# Fitting a nanobody to an acidic, aromatic patch

A surface that mixes carboxylates with aromatic rings poses an awkward chemical problem. Carboxylates are comfortable in water, and a binder that covers them has to replace the hydrogen bonds they lose. Rings offer nonpolar area, but only to a partner of matching shape. Our target, an LSM domain protein from Staphylococcus marylandisciuri, has both side by side.

The target sequence: MSFKLWEFEYKQVEMRLDNGKILKGTAFDFDDKEDNDSGYDSISIKTAGGTFDIDENRIVSIKEIK

The starting binder, a nanobody of 117 residues: QVQLQESGGGLVQPGGSLRLSCAASGSISGRNYMGWYRQAPGKQREPVAISPSDGRTYYAEPVKGRFTISRDNAQNKVYLQMNSLKPEDTAVYYCWLKFARSSDASWGQGTQVTVSS

Structure prediction before any mutation:
């Protein structure tokens, strides 16, 4: 499924991954699939446990939280 | 360092049009994203439209079909043509630039767009 990841830039999000992990934090640093070696859009998330760069194909769901 | 300067905001009636411009200056090399965010009073800043330097375009759903983003890469300018304006489009519009594969982003000071009869 294709998400509009760029729309979440600078927002607080909850992101569910294909390995069952749930990440909560600030989304930032959207990169278009043409700029990524993976060939997928990507977005980073800054969480209490660290910062992660996540390709779209790993994302099951993403939503803004307050 | 990149500096962004917006222009073209103003007061317009519902159904009207405005064209925003943004000039980027400073060290601009490599692939980048330029675009527009907006913030209405009491609301969070939200995306409007962005364009990577390769000419693709992305639009937020509320503006699709009404707004058009375009770029002049030779002059490092980005434009937002806003047609069929609605009161809900009232906000401060910010120009934005981010380099590809970098977290560095630059923001303009904003230009007010008011849609009211």
């Amino acid at each position: 499924m294709s998400f509009k990841l760029w729309e979440f830039e600078y927002k607080q999000v909850e992101m569910r991954l294909d390995n069952g992990k749930i990440l909560k934090g600030t989304a930032f640093d959207f990169d278009d699939k043409e700029d990524n070696d993976s060939g997928y859009d990507s977005i980073s998330i800054k969480t209490a446990g660290g910062t992660f760069d996540i390709d779209e194909n790993r994302i099951v769901s993403i939503k803004e939280i307050k | 360092q990149v500096q962004l300067q917006e222009s073209g905001g103003g007061l317009v009636q519902p159904g009207g049009s405005l064209r925003l411009s943004c000039a980027a200056s400073g060290s601009i090399s490599g692939r980048n994203y330029m675009g527009w965010y907006r913030q209405a009073p009491g609301k969070q800043r939200e995306p409007v439209a962005i364009s990577p330097s390769d000419g693709r375009t992305y639009y937020a759903e509320p503006v699709k079909g009404r707004f058009t983003i375009s770029r002049d890469n030779a002059q490092n300018k980005v434009y937002l043509q806003m047609n069929s304006l609605k009161p809900e489009d009232t906000a401060v519009y910010y120009c934005w630039l981010k380099f590809a594969r970098s977290s560095d982003a630059s923001w303009g000071q904003g230009t007010q767009v008011t849609v009211s009869s």

Residues are numbered sequentially along each chain, without an antibody numbering scheme. Every structure and every effect on binding here comes from computation, not experiment. A script chooses the mutations, and each design is compared with its parent, the best design up to that point.

## CDR2, CDR3 and their neighbours

What are I to F at position 50, Y to I at 58, R to T at 101 and S to K at 102 likely to do to binding? Likely diminish it. Neither this design nor the starting nanobody settles into a reliable pose on the target, so there are no contacts to explain the difference.

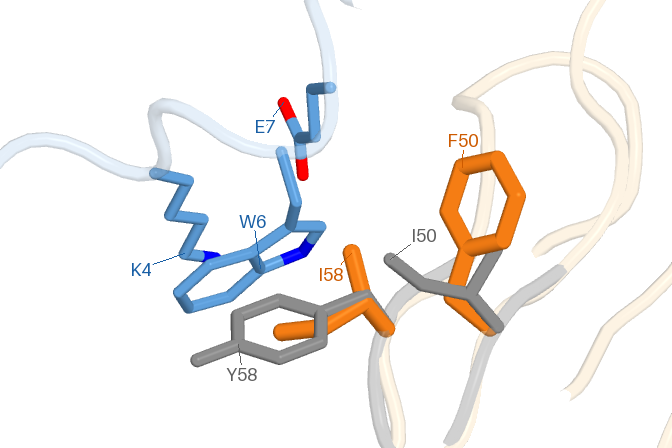
Y to I at 58 and I to F at 50 near target K4, W6 and E7, with the old binder laid onto the new pose; in all close-ups, old side chains are gray, new ones orange and target residues blue. The close-ups each come from a single predicted structure, whose polar contacts are dashed; the discussion ignores those that don't recur across predictions.

What is the verdict on R to V at position 31, R to I at 56, Y to R at 58 and S to R at 102? Detrimental, the model predicts. The binder's placement is again uncertain, and no single mutation can be blamed.

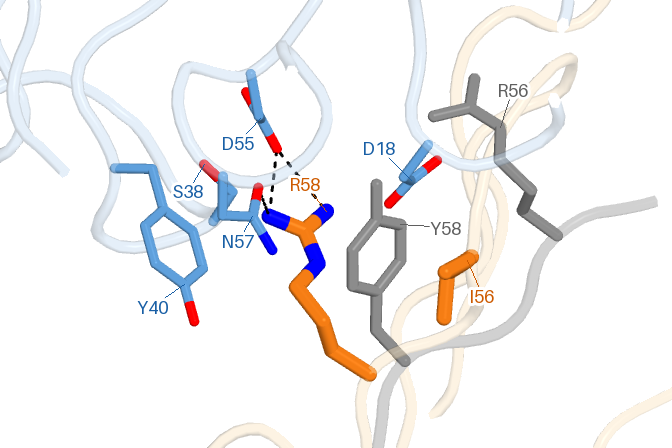
Y to R at 58 and R to I at 56 with target D18, S38, Y40, D55 and N57, the old binder laid onto the new pose.

In the model, does K to P at position 98 tighten or loosen the complex? It loosens it. Proline removes a positive charge and restricts the CDR3 backbone. Either might matter against an acidic target, but without a trustworthy pose that remains a guess.

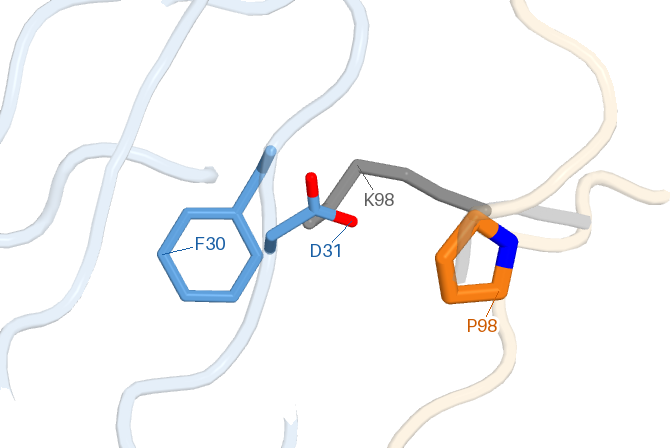
K to P at 98 near target F30 and D31, with the old binder laid onto the new pose.

Does the binder gain or lose affinity with I to L at position 50, Y to Q at 59, S to R at 102 and S to A at 103? It gains predicted affinity, and this design becomes the parent. A credible pose now appears. In CDR2, L50 lies against the target's W6 and F30, while Q59 grazes W6. In CDR3, A103 rests on target F28 and D29, and R102 just reaches D29. Leucine against aromatic rings is a sensible nonpolar match, though the four mutations share the credit.

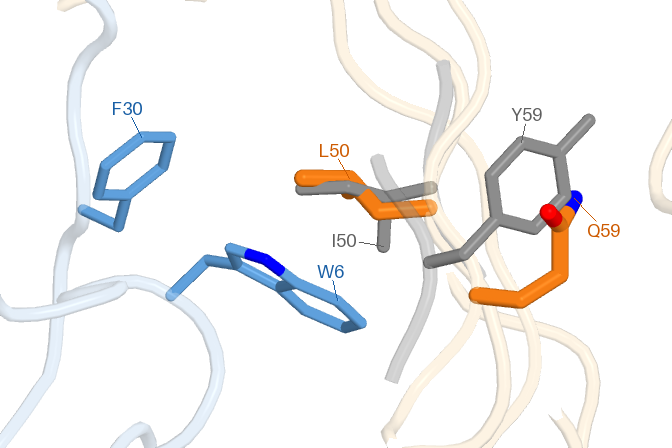
I to L at 50 and Y to Q at 59, with target W6 and F30.

How is R to H at position 101 likely to affect binding? Likely very little, so the parent stays. The binder's R101 hydrogen-bonds through its backbone to target D31, lies against D35, and bonds to N36 and the D35 backbone. Histidine keeps most of this, trading the N36 bond for another to D31 and packing against both residues. The exchange seems roughly even.

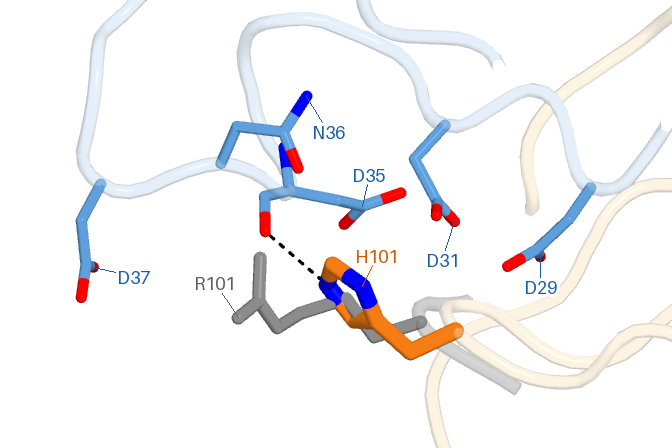
R to H at 101, with target D29, D31, D35, N36 and D37.

How do N to T at position 32, Y to K at 58 and A to P at 100 fare? They are predicted to be beneficial, and all three carry forward. The mutated positions keep their roles: binder residue 32 makes no lasting contact, 58 lies on target W6, and 100 on target D35. The changes show up nearby. The binder's Y33 gains packing on target F30 and D35, and its P52 on D32, while its R31 stops packing on D35. Proline may stiffen CDR3 and lysine may suit the acidic surroundings, but neither is tested alone.

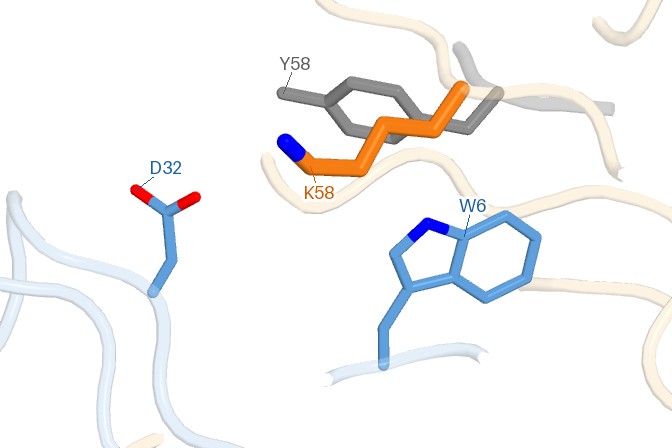
Y to K at 58, with target W6 and D32.

Is the modelled complex tighter or looser with K to E at position 58, Q to Y at 59, P to G at 100 and A to V at 105? Much looser, and no dependable pose survives. In the parent, K58 and Q59 meet the target around W6, P100 sits on target D35, and A105 brushes target Y10. A new negative charge and a more flexible CDR3 are both plausible culprits.

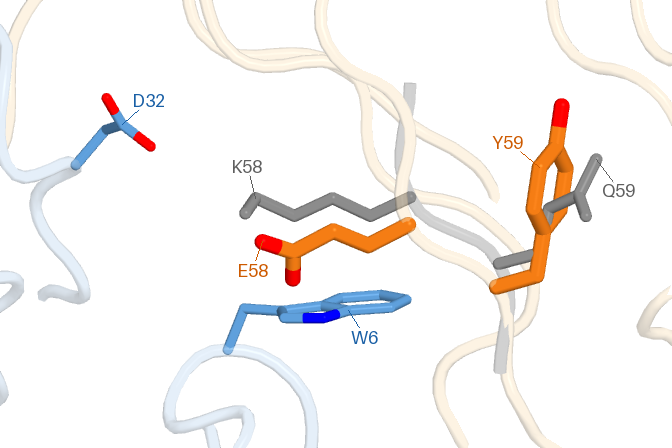
K to E at 58 and Q to Y at 59 near target W6 and D32, with the variant laid onto the parent's pose.

Is affinity gained or lost with L to Y at position 50, S to N at 53, R to K at 56 and A to L at 103? Predicted affinity falls sharply, and the pose becomes unreliable. The parent's R56 forms salt bridges with target D32 and E34, and its S53 skims E34. Lysine keeps the charge but lacks arginine's broad hydrogen-bonding head. Larger side chains at 50 and 103 may also crowd the target's rings, where leucine and alanine already make contact.

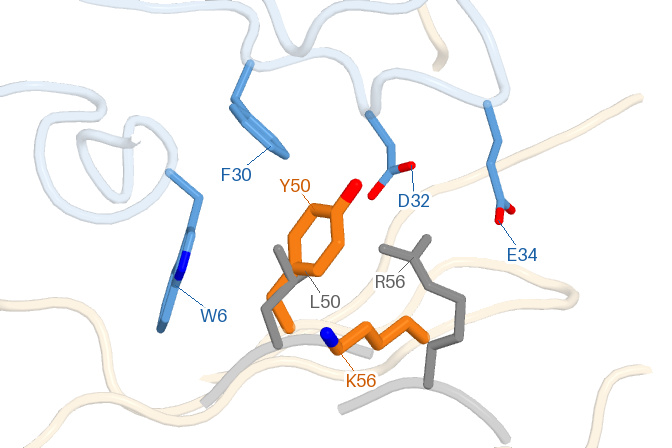
L to Y at 50 and R to K at 56, with target W6, F30, D32 and E34.

What should we expect from K to R at position 58, Q to F at 59 and R to W at 101? Likely much weaker binding. The model can no longer place the binder with confidence. Tryptophan puts a bulky, uncharged ring where R101 was bonding to target N36 and the D35 backbone, which may be a poor trade. The other mutations alter the contact with target W6, so the cause cannot be singled out.

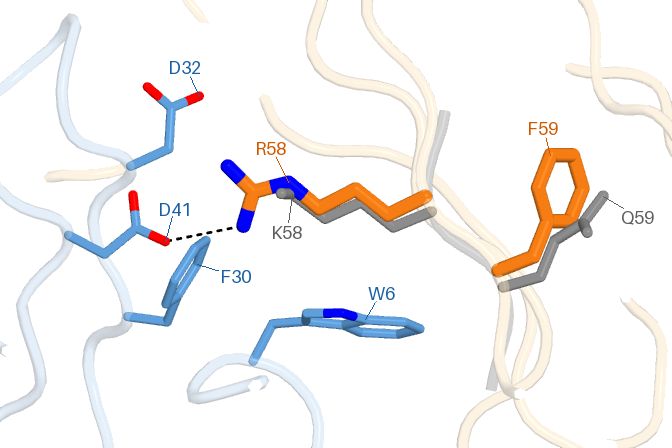
K to R at 58 and Q to F at 59, with target W6, F30, D32 and D41.

What is the verdict on Y to F at position 33, L to F at 50 and K to Y at 58? Strongly detrimental in the prediction, with no settled pose. The parent's Y33 hydrogen-bonds to target D35 and the D32 backbone, and phenylalanine has no hydroxyl to offer. The other mutations bring rings up against target W6. Aromatic residues on a target do not guarantee room for more on the binder.

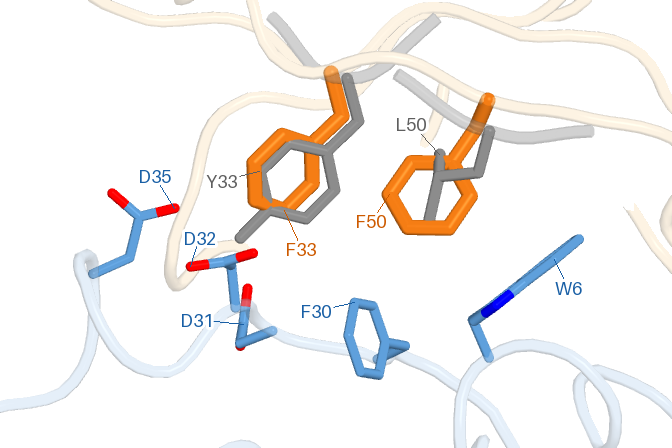
Y to F at 33 and L to F at 50, with target W6, F30, D31, D32 and D35.

## Around the target's acidic stretch

Does D to Y at position 104 tighten or loosen the computed complex? It loosens it. Removing an acid might seem helpful here, but neither side chain touches the target consistently. Elsewhere, the binder's R56 stops packing on target E34, and its A103 on D29. The effect is presumably indirect, perhaps through the shape of CDR3.

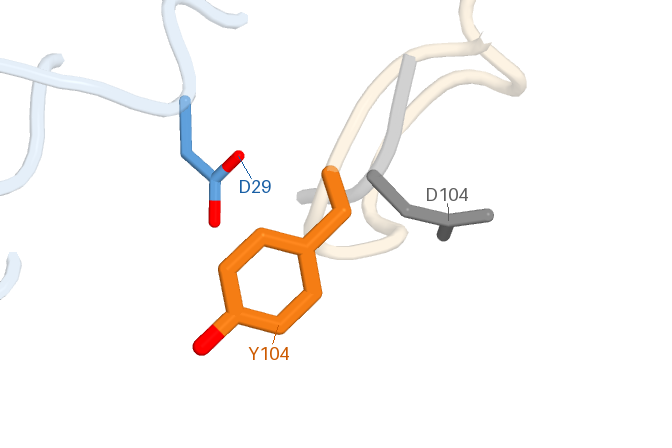
D to Y at 104, with target D29.

Does P to L at position 52 gain or lose affinity? It brings a large predicted gain, and this design becomes the parent. Leucine packs on target D32 just as proline did, so the local contact explains little. Farther off, the framework engages more: binder Y37 gains a hydrogen bond to target W6, Q44 gains one to target E64, and P47 packs on target E9. Meanwhile, binder R56 loses its salt bridge and packing with target E34, and Y33 stops packing on D32. Replacing the rigid proline may let the whole nanobody seat itself differently.

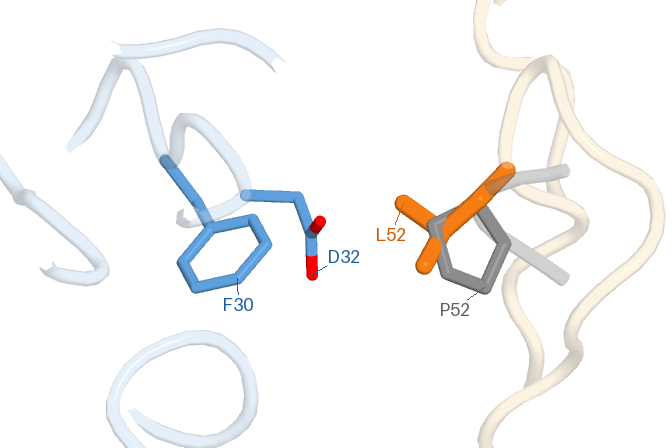
P to L at 52, with target F30 and D32.

What are K to D at position 58, K to R at 98, R to G at 101 and A to S at 103 likely to do to binding? Likely diminish it greatly. Some local contacts look attractive: binder D58 forms a salt bridge with target K4 and a hydrogen bond to W6, and R98 keeps lysine's salt bridges to target D29 and D31 while bonding to the F30 backbone. But position 58 leaves F30, and G101 retains only its backbone bond to D31, giving up D35 and the parent's salt bridge to D37. The framework contacts that arrived with L52 also vanish. The losses apparently outweigh the gains.

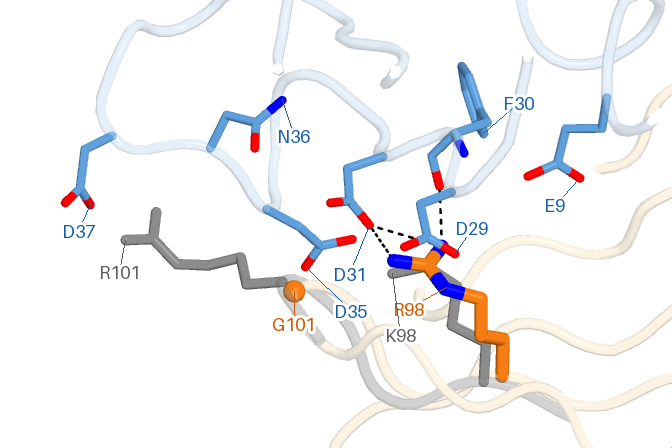
K to R at 98 and R to G at 101, with target E9, D29, F30, D31, D35, N36 and D37.

How does the design fare with Y to F at position 33, Q to R at 59, R to L at 102 and A to V at 103? Far worse, by the model's estimate. Binder positions 59, 102 and 103 touch the target only lightly, before and after. F33 still lies on target D35 but loses tyrosine's hydrogen bonds and its packing on D31. Binder Q44, A60 and W96 also lose contacts with target E64, W6 and Y10, respectively.

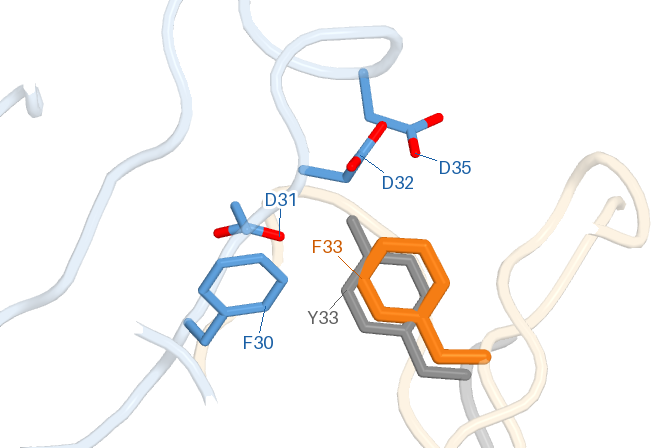
Y to F at 33, with target F30, D31, D32 and D35.

Does Y to F at position 33 alone tighten or loosen the modelled complex? It loosens it greatly. The ring still packs on target D31 and D35, but the hydrogen bonds to D35 and the D32 backbone are gone, as is the distant bond from binder Q44 to target E64. Only a hydroxyl has been removed, which suggests that covering these polar groups without bonding to them is costly. It may also explain part of the decline in both earlier designs with F33.

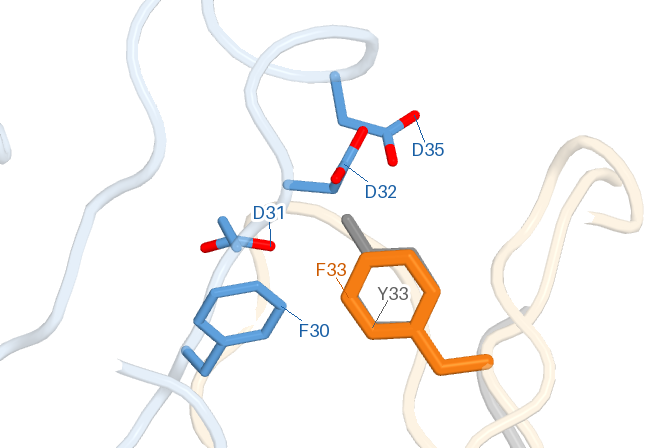
The single mutation Y to F at 33, with target F30, D31, D32 and D35.

Is affinity gained or lost with R to W at position 31, L to R at 52, R to K at 56 and A to S at 103? The prediction is a large loss, with no convincing pose. The parent's R31 forms a salt bridge with target D35, which tryptophan cannot do. Its L52 packs on target D32, already paired with binder R56 and close to target K33. Another arginine there may add crowding and repulsion, though the mutations cannot be separated.

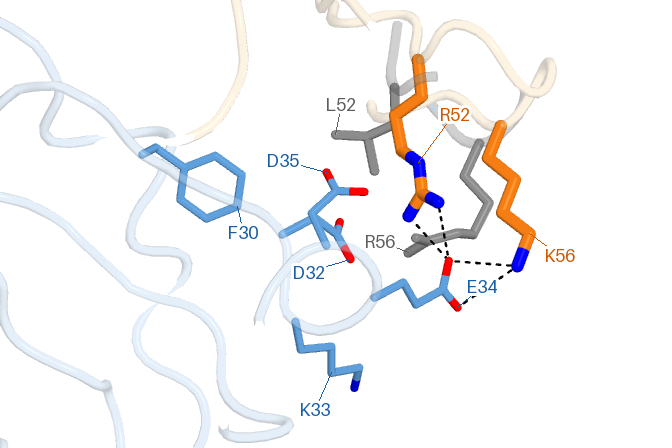
L to R at 52 and R to K at 56, with target F30, D32, K33, E34 and D35.

What are G to S at position 30, R to H at 31 and F to Y at 99 likely to do to binding? Likely next to nothing, and the parent is kept. Binder positions 30 and 99 make no persistent contact with either side chain. H31 replaces arginine's salt bridge to target D35 with a hydrogen bond, which may be enough to satisfy the carboxylate.

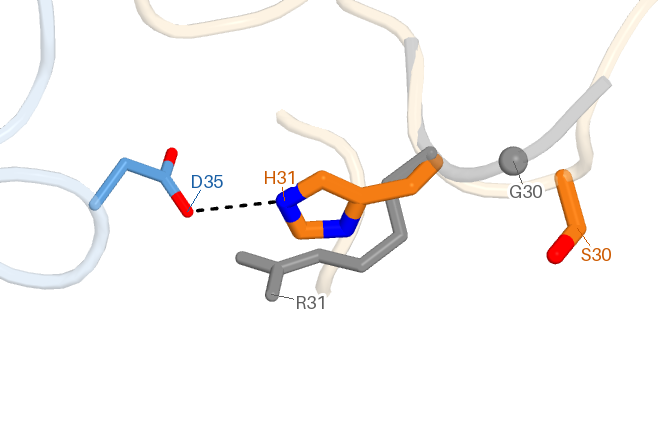
R to H at 31 and G to S at 30, with target D35.

## What this target wants

The best design is the one produced by P to L at position 52. It also carries T32, L50, K58, Q59, P100, R102 and A103. It has a confident modelled interface and is predicted to bind far better than the starting nanobody.

Its sequence: QVQLQESGGGLVQPGGSLRLSCAASGSISGRTYMGWYRQAPGKQREPVALSLSDGRTKQAEPVKGRFTISRDNAQNKVYLQMNSLKPEDTAVYYCWLKFPRRADASWGQGTQVTVSS

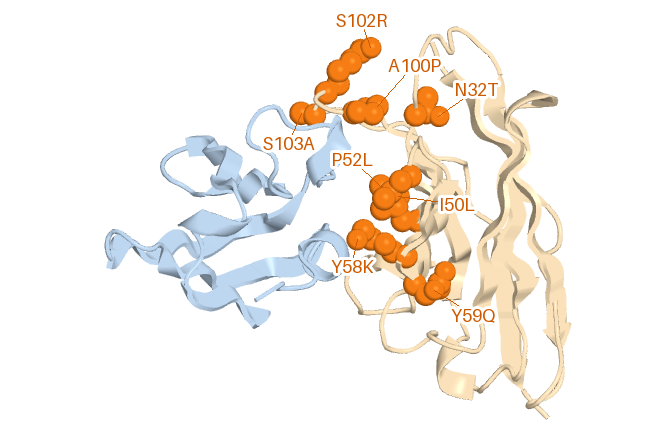
The whole final complex, with the target pale blue, the binder pale orange and side chains that differ from the start as orange spheres.

Along the target's acidic stretch from D29 to D37, the predictions favor hydrogen-bond donors and well-placed positive charge. The clearest need is tyrosine, with its hydroxyl, at binder position 33. Binder R31 pairs with target D35, R56 with D32, K98 with D29 and D31, and R101 with D37. Histidine appears tolerable at 31 and, in an earlier parent, at 101. At 52, leucine is strongly preferred to proline.

Against target W6 and F30, the favored design uses the aliphatic chains of binder L50 and K58. The framework extends the interface: binder Y37 bonds to target W6 and E9, P47 packs beside them, Q44 reaches target Q12 and E64, E61 pairs with target K4, and W107 joins CDR3's W96 at target Y10.

Above all, the predictions argue against phenylalanine at binder position 33. They also disfavor tyrosine at 104 and proline at 98, the latter tried only on the starting nanobody. Designs with rings at 50, acids at 58, lysine at 56, or glycine or tryptophan at 101 also fare poorly, although those mutations always come with others. An appealing new contact is worth judging by what happens to the rest of the interface.